Client: My target is a polyhydroxyalkanoic acid synthase from Pseudomonadota, and my binder is an antibody Fv.

Target: MSNFVIHREHGISKAQAFEITEDWIVSAEKDYKMHCDVVRSDEQIRVNFSRAGVTGTLTVDDKVFDMQAKLGFLFKSFLPLIEKTVNQNLDNALQAVKDR

Starting design: VH: DVQLQESGPSLVKPSQTLSLTCSVTGDPDSDFSVSWIRKFPGNRLEYMGYVRSTRFINYNPSLKSRISITRDTSKNQYYLDLNSVTTEDTATYYCANGQGDYWGQGTLVTVSA VL: DIVLTQSPATLSVTPGNSVSLSCRASQSLAYFLHWYQQKSHESPRLLIKYADELMSGIPSRFSGSGSGTDFTLSINSVETEDFGMYFCQQSLLFLQTFGGGTKLEIK

Predicted starting complex, target first:
């Protein structure tokens, strides 16, 4: 079974990390037809996301972005592309915040 | 309803920067996003990039060293800069919303000495 | 890179007949495949989203089918207003690409 994991220390403020997370939730719902169950607290945002063929969890706190997902057979060949794209988006978002 | 319109120069010299503006009118929601697409002579379409926020921007890898897409939310304007252009960048440039259901009319940009 | 191959490049048809346009992907898209129409001197117009979801205002003679790597746009009883270019587009991730297009022309 194809598991996808990203664990990244971000080095930015918690508020900034939460803003990035909210952008990702919007894109997941609007661009990819995902259903997101989101629990927000002062300490973290936890997102359970799902659609046919994809399930996973994103947890973001003051130190890390932690994403774990499972991809069904139809999405298995996408794994290298998904990993590259998600990491690049995170790199770009972190750089944009640090340049401010 | 939402309307998009491209504006900028129709002629740019090689090695210069092509700069275009997409103006969005009507009632866009707060989550409005914009894609830039160009159509070359010969009817080939190329996706150039996508912007949702300053923290959420994606570029076509083939353009990544030359392209910048930005936004000004107070003006509902989105900007495309393409650096170091050549005649191969001659195309009709479109802006569209991220979902692809609203498109501008397009603007032809010719790159010529 | 995901390559979308559209066939045929040109399709000549007499109005009233039905046609099917093909889009094949170099890797699975699941159902993240969309269809656009572009007539001369117009902007692209989104016809079908997510392989088979017909957009509001598009005539019911248009339909889409397929998943994975093989996708089809069908037009039942082509009308004279349907002639023009048809493009498929994948949106699986932010590496979006277009197919080369199929020209639908009068026979």
């Amino acid at each position: 079974m194809s598991n996808f994991v990203i664990h990244r220390e971000h080095g930015i403020s918690k508020a900034q990390a939460f803003e990035i997370t909210e952008d990702w939730i919007v894109s997941a719902e609007k661009d990819y037809k995902m259903h997101c169950d989101v629990v927000r607290s002062d300490e973290q945002i936890r997102v359970n996301f799902s659609r046919a063929g994809v399930t996973g969890t994103l947890t973001v706190d003051d130190k890390v972005f932690d994403m774990q997902a499972k991809l069904g057979f139809l999405f298995k060949s996408f794994l290298p592309l998904i990993e590259k794209t998600v990491n690049q988006n995170l790199d770009n978002a972190l750089q944009a915040v640090k340049d401010r | 309803d939402v309307q998009l319109q491209e504006s900028g120069p129709s002629l740019v010299k090689p090695s210069q920067t092509l700069s275009l503006t997409c103006s969005v009118t009507g009632d866009p929601d707060s989550d409005f996003s914009v894609s830039w697409i160009r159509k070359f002579p010969g009817n080939r379409l190329e996706y150039m990039g996508y912007v949702r926020s300053t923290r959420f921007i994606n570029y076509n890898p083939s353009l990544k060293s030359r392209i910048s897409i930005t936004r000004d939310t107070s003006k509902n304007q989105y900007y495309l800069d393409l650096n170091s252009v050549t005649t191969e960048d001659t195309a009709t440039y479109y802006c569209a919303n991220g979902q692809g259901d609203y498109w501008g009319q397009g603007t032809l940009v010719t790159v010529s000495a | 890179d995901i390559v979308l191959t559209q066939s045929p490049a040109t399709l000549s048809v007499t109005p009233g007949n039905s046609v099917s346009l093909s889009c094949r992907a170099s890797q699975s898209l699941a159902y993240f495949l969309h269809w656009y129409q572009q007539k001369s001197h117009e902007s692209p117009r989104l016809l079908i989203k997510y392989a088979d979801e017909l957009m509001s205002g598009i005539p019911s003679r248009f339909s889409g089918s397929g998943s994975g790597t093989d996708f089809t746009l069908s037009i039942n009883s082509v009308e004279t207003e349907d002639f023009g270019m048809y493009f498929c587009q994948q949106s699986l991730l932010f590496l979006q690409t277009f197919g080369g297009g199929t020209k639908l022309e009068i026979k």

What is the site like?

Consultant: It is mostly helical, mixing charged and hydrophobic side chains, with loops and a little strand alongside. All structures and outcomes here are computed, with no measured affinities behind them. Numbering runs sequentially along each chain, and binder residues carry VH or VL. Each design is built on and compared with the reference, the best so far.

Client: How does VH D29Q fare against the starting design?

Consultant: About equally, by prediction. The salt bridge from VH D29 to target K30 disappears, but VH D31 forms one with the same lysine, which may compensate.

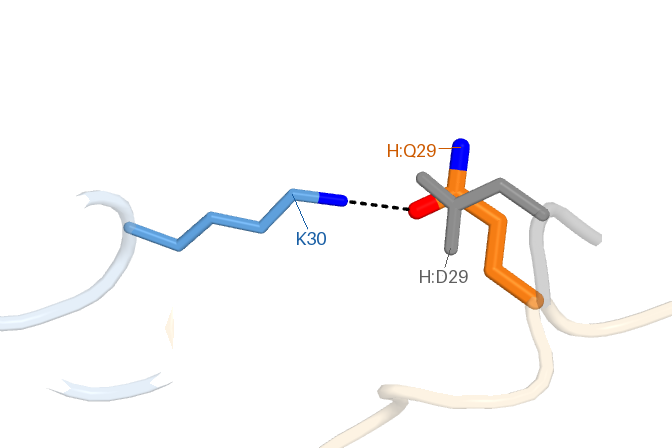
VH D29Q beside target K30, with the old side chain gray, the new one orange and target residues blue. The close-ups each come from a single predicted structure, whose polar contacts are dashed; the discussion ignores those that don't recur across predictions.

Client: Is binding better after VL F94A, or not?

Consultant: No, it is predicted to be worse. The phenylalanine rests against target Y32 and N89, and alanine is probably too small to fill that space. The mutant cannot be placed reliably, so its contacts are unknown.

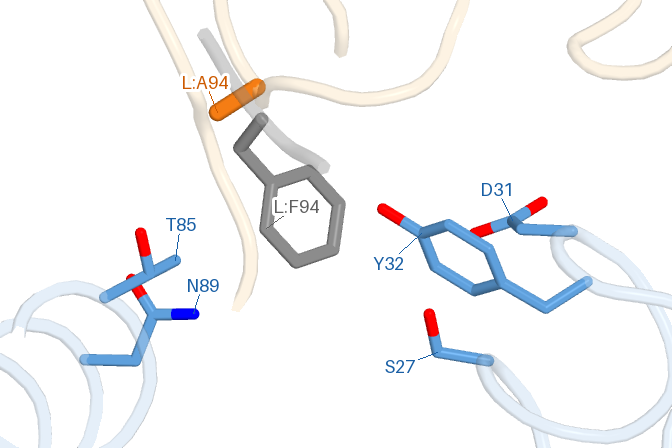
VL F94A with target Y32, T85 and N89.

Client: Does VL Y31Q weaken the interaction?

Consultant: No, the modelled interaction is essentially unaffected. The tyrosine lies against target R51 and hydrogen-bonds to it, while glutamine makes no lasting contact, so that pairing seems dispensable.

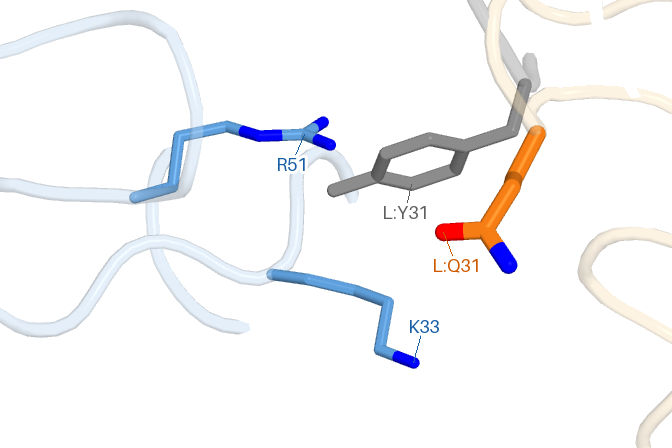
VL Y31Q near target K33 and R51.

Client: Verdict on VH S53R?

Consultant: Detrimental, as computed. Serine's hydrogen bond to target D23 goes, and arginine finds no stable partner. The antibody shifts, and VH R55 loses its packing against target E19 and V97.

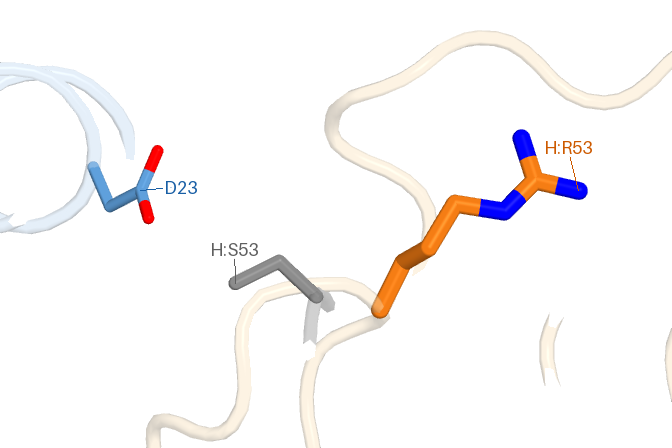
VH S53R beside target D23.

Client: What would you anticipate from VH Y50N+R52S+T54R?

Consultant: A predicted improvement, making this the reference. VH Y50 and VH R52 give up their bonds to target D31, which VH S33 and VH S53 take up as the antibody repositions. VH N50 has no steady partner, while VH S52 hydrogen-bonds to target S27. Where threonine only grazed the target, VH R54 forms a salt bridge with target D23, packs against target V26 and bonds through its backbone to target S27. No single mutation can take the credit.

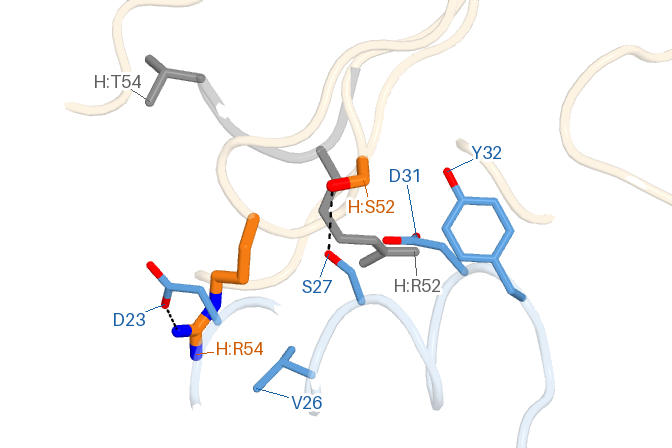
VH R52S+T54R near target D23, S27 and D31, with the old binder overlaid on the new pose.

Client: Is binding lost with VH R54A?

Consultant: Predicted binding declines. Alanine still touches target D23 but loses the salt bridge, the packing against target V26 and the backbone bond to target S27.

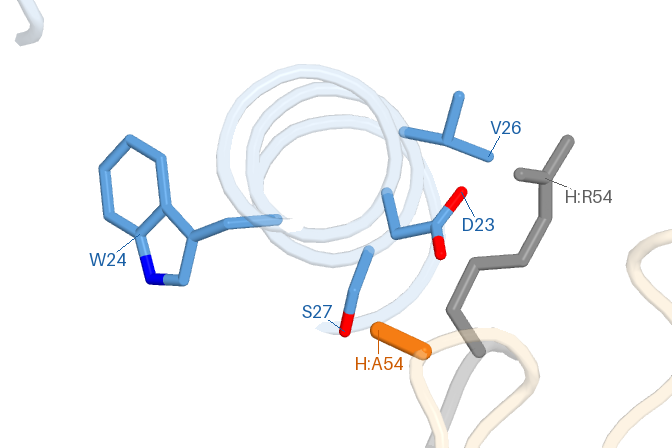
VH R54A with target D23, V26 and S27.

Client: How does VL S28R compare with the reference?

Consultant: It is predicted to fare worse. Serine only brushes target L74, whereas arginine reaches target F73. However, VL L93 and VL L95 lose contact with target I82 and L81, which may outweigh the gain.

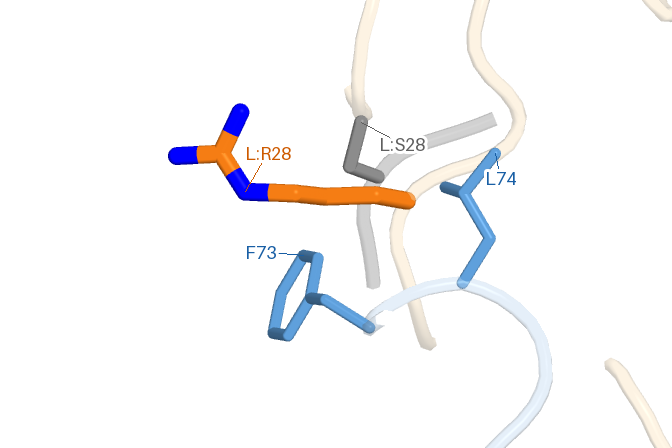
VL S28R near target F73 and L74.

Client: Is binding better after VH S52Y+S53R?

Consultant: No, it is expected to be worse. Tyrosine keeps a bond to target S27 and adds contacts along that helix, but VH R53 gives up serine's bonds to target D31. The antibody moves, and VH R54 loses target V26 and S27. The larger pair may crowd the loop.

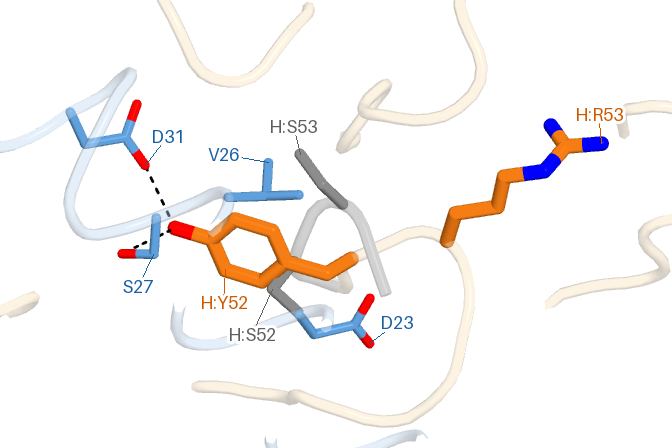
VH S52Y+S53R near target D23, S27 and D31, with the old binder overlaid on the new pose.

Client: Does VH R54T weaken the interaction?

Consultant: No, it is essentially unchanged in the prediction, and arginine stays. Threonine lacks the salt bridge but, unlike alanine, still packs against target V26 and hydrogen-bonds to target S27. This suggests that fit and hydrogen bonding can stand in for charge here.

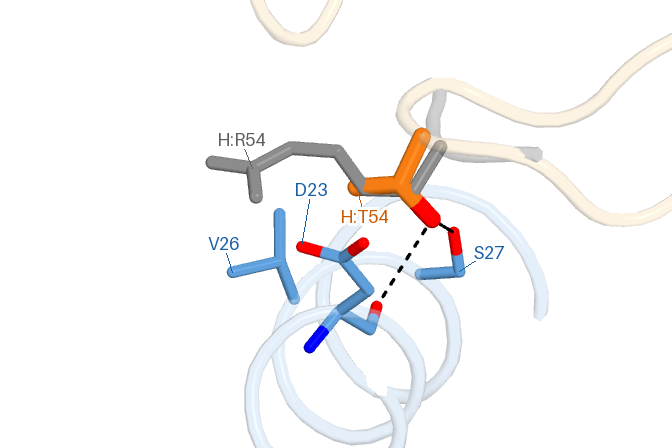
VH R54T with target D23, V26 and S27.

Client: Your verdict on VH R55K?

Consultant: Detrimental, by prediction. Arginine forms salt bridges with target E19 and D23. Lysine makes neither and remains near the positive target R100, so it apparently keeps the repulsion with nothing in return.

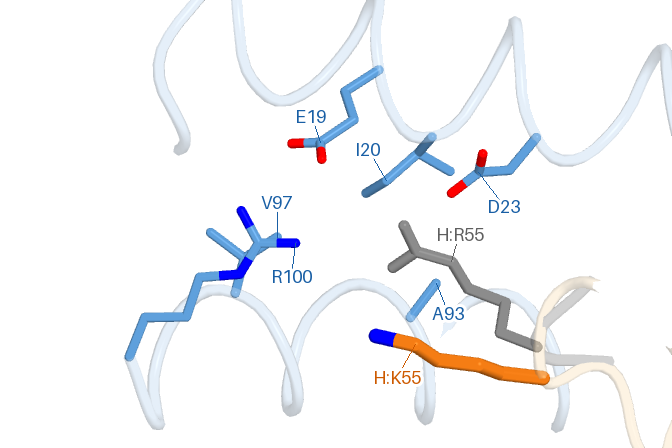
VH R55K among target E19, D23 and R100.

Client: What outcome would you expect from VL Y31F+F32D+S91R?

Consultant: A large predicted decline. In the reference, VL Y31 and VL F32 both touch target A52, the latter also meets target R51, and VL S91 has no steady partner. No reliable arrangement emerges for the mutant. Replacing a packed ring with a charge could be costly, but the three effects cannot be separated.

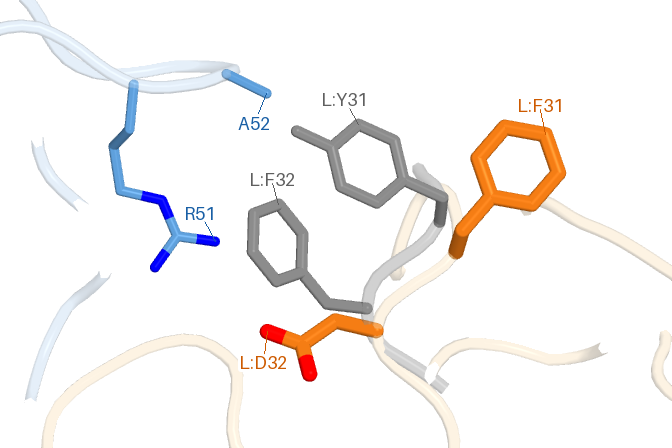
VL Y31F+F32D beside target R51 and A52.

Client: Is binding lost with VL L92Q?

Consultant: No, it is predicted to be preserved, and leucine stays. Glutamine lets go of target L74 but still touches target F75 and hydrogen-bonds to target R51.

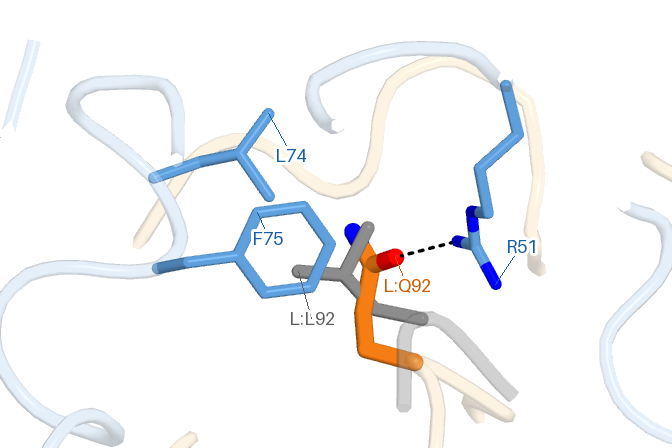
VL L92Q with target R51, L74 and F75.

Client: How does VH S53W + VL Y31I fare?

Consultant: Far worse, as modelled. Tryptophan trades serine's hydrogen bonds to target D31 for packing against target V26, and isoleucine loses tyrosine's contact with target A52. Depriving a carboxylate of partners may be expensive, though either mutation could be responsible.

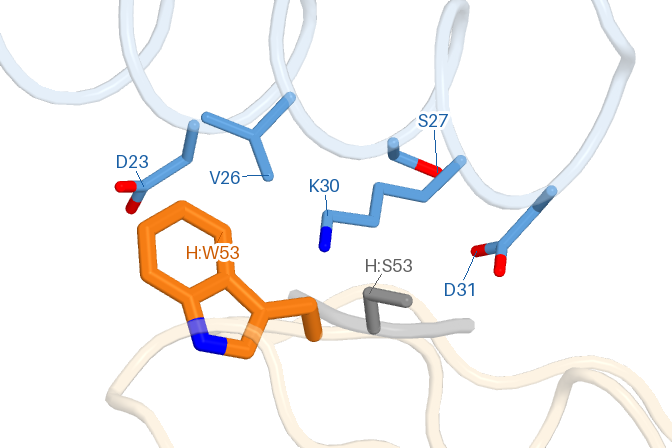
VH S53W near target V26, K30 and D31.

Client: Is binding better after VH D31E+I57L, or not?

Consultant: No, predicted binding is worse. Glutamate still lies against target V26 and K30, and leucine keeps the backbone bond to target N89. VH R54 loses its bond to target S27, but the contacts offer no clear explanation.

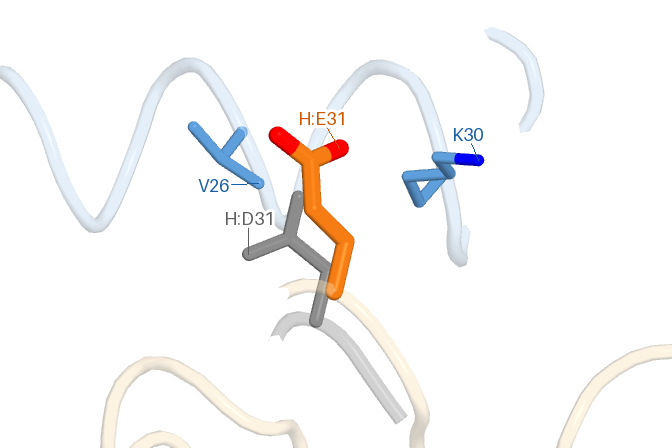
VH D31E beside target V26 and K30.

Client: Does VH S53T+R55K weaken the interaction?

Consultant: Yes, the computed interaction weakens. Threonine loses serine's bonds to target D31, and lysine again misses target E19 and D23. Since the lysine is unfavorable alone, threonine's share is uncertain.

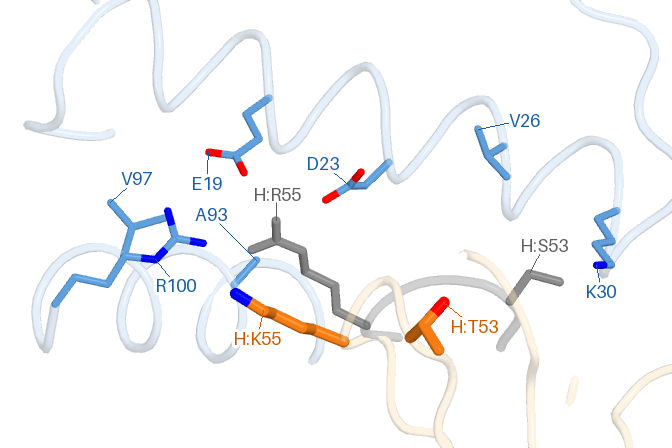
VH S53T+R55K with target E19, D23 and R100.

Client: Verdict on VL L95Y?

Consultant: Beneficial, by prediction, and it becomes the reference. Both side chains rest on target L81, and the ring may cover it better. Contacts elsewhere are both gained and lost, so the cause remains unclear.

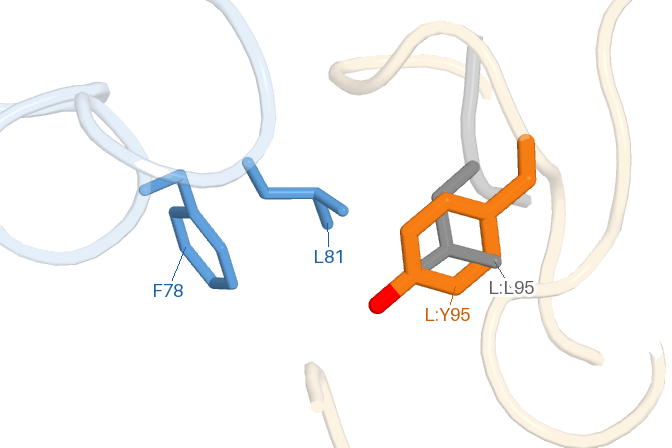
VL L95Y near target F78 and L81.

Client: What would you anticipate from VH D31L + VL Y50V?

Consultant: A steep decline in predicted binding. Leucine cannot keep aspartate's salt bridge to target K30, and VH D29 loses its own too. Valine drops tyrosine's packing against target K33, as does the unchanged VL Y31. Both lysines lose partners, so neither mutation can be singled out.

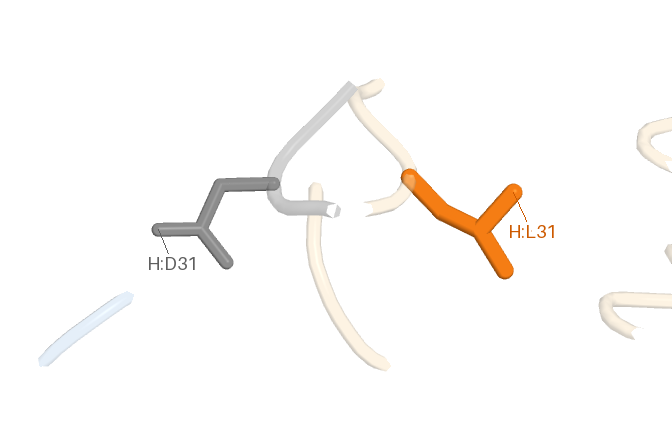
VH D31L, with the old binder overlaid on the new pose and no target residue close enough to draw.

Client: Is binding lost with VH N50Y+R55I?

Consultant: No, a large gain is predicted, and both are kept. Where asparagine was idle, the restored tyrosine hydrogen-bonds to target S27 and D31 and packs against target Y32. Isoleucine gives up the salt bridge to target D23 for a backbone hydrogen bond, nestles against target E19, I20 and A93, and removes a positive charge near target R100. Either mutation, or both, may drive the gain.

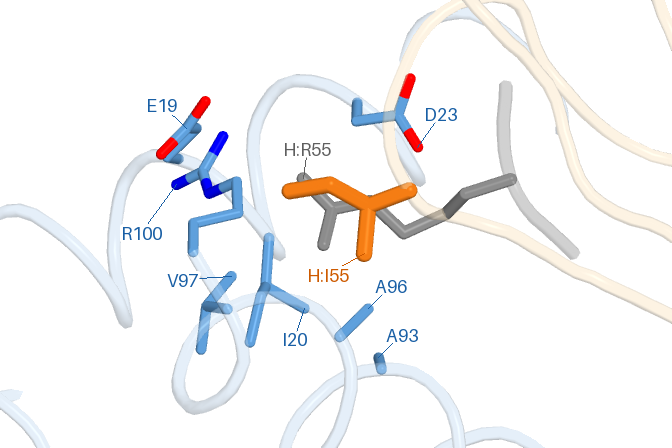
VH R55I among target E19, I20, D23, A93 and R100.

Client: Which design is best overall?

Consultant: That one, which is predicted to bind far better than the start, with a confidently modelled interface. It carries VH R52S+T54R+R55I and VL L95Y.

Final design: VH: DVQLQESGPSLVKPSQTLSLTCSVTGDPDSDFSVSWIRKFPGNRLEYMGYVSSRIFINYNPSLKSRISITRDTSKNQYYLDLNSVTTEDTATYYCANGQGDYWGQGTLVTVSA VL: DIVLTQSPATLSVTPGNSVSLSCRASQSLAYFLHWYQQKSHESPRLLIKYADELMSGIPSRFSGSGSGTDFTLSINSVETEDFGMYFCQQSLLFYQTFGGGTKLEIK

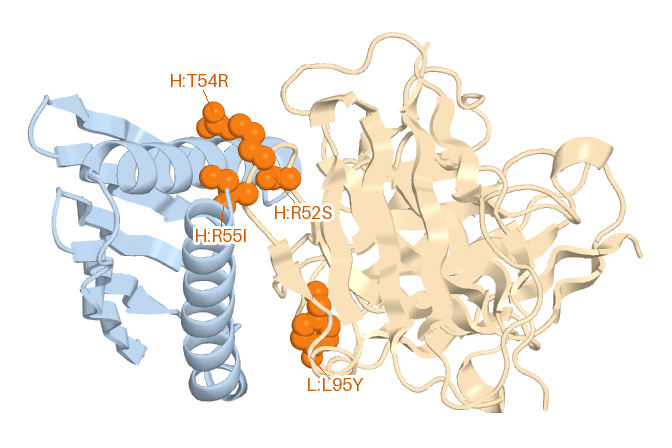
The final complex, with the target pale blue, the binder pale orange and side chains that differ from the start as orange spheres.

Client: So what does this target want from a binder?

Consultant: The predictions favor hydrogen bonds to target D23, S27 and D31, largely from the second VH loop. That means small serines at VH 52 and 53, with arginine or threonine at VH 54. In that setting, tyrosine at VH 50 together with hydrophobic isoleucine at VH 55 does best. They also favor keeping VH D31 near target K30, aromatic VL F32 and VL Y50 near target K33, and large hydrophobic side chains at VL 93 to 95 over target F75, F78 and L81, with rings at the last two.

They disfavor bulk at VH 53, alanine at VH 54 or VL 94, lysine at VH 55 and arginine at VL 28. Preferences drawn only from combined mutations are less certain.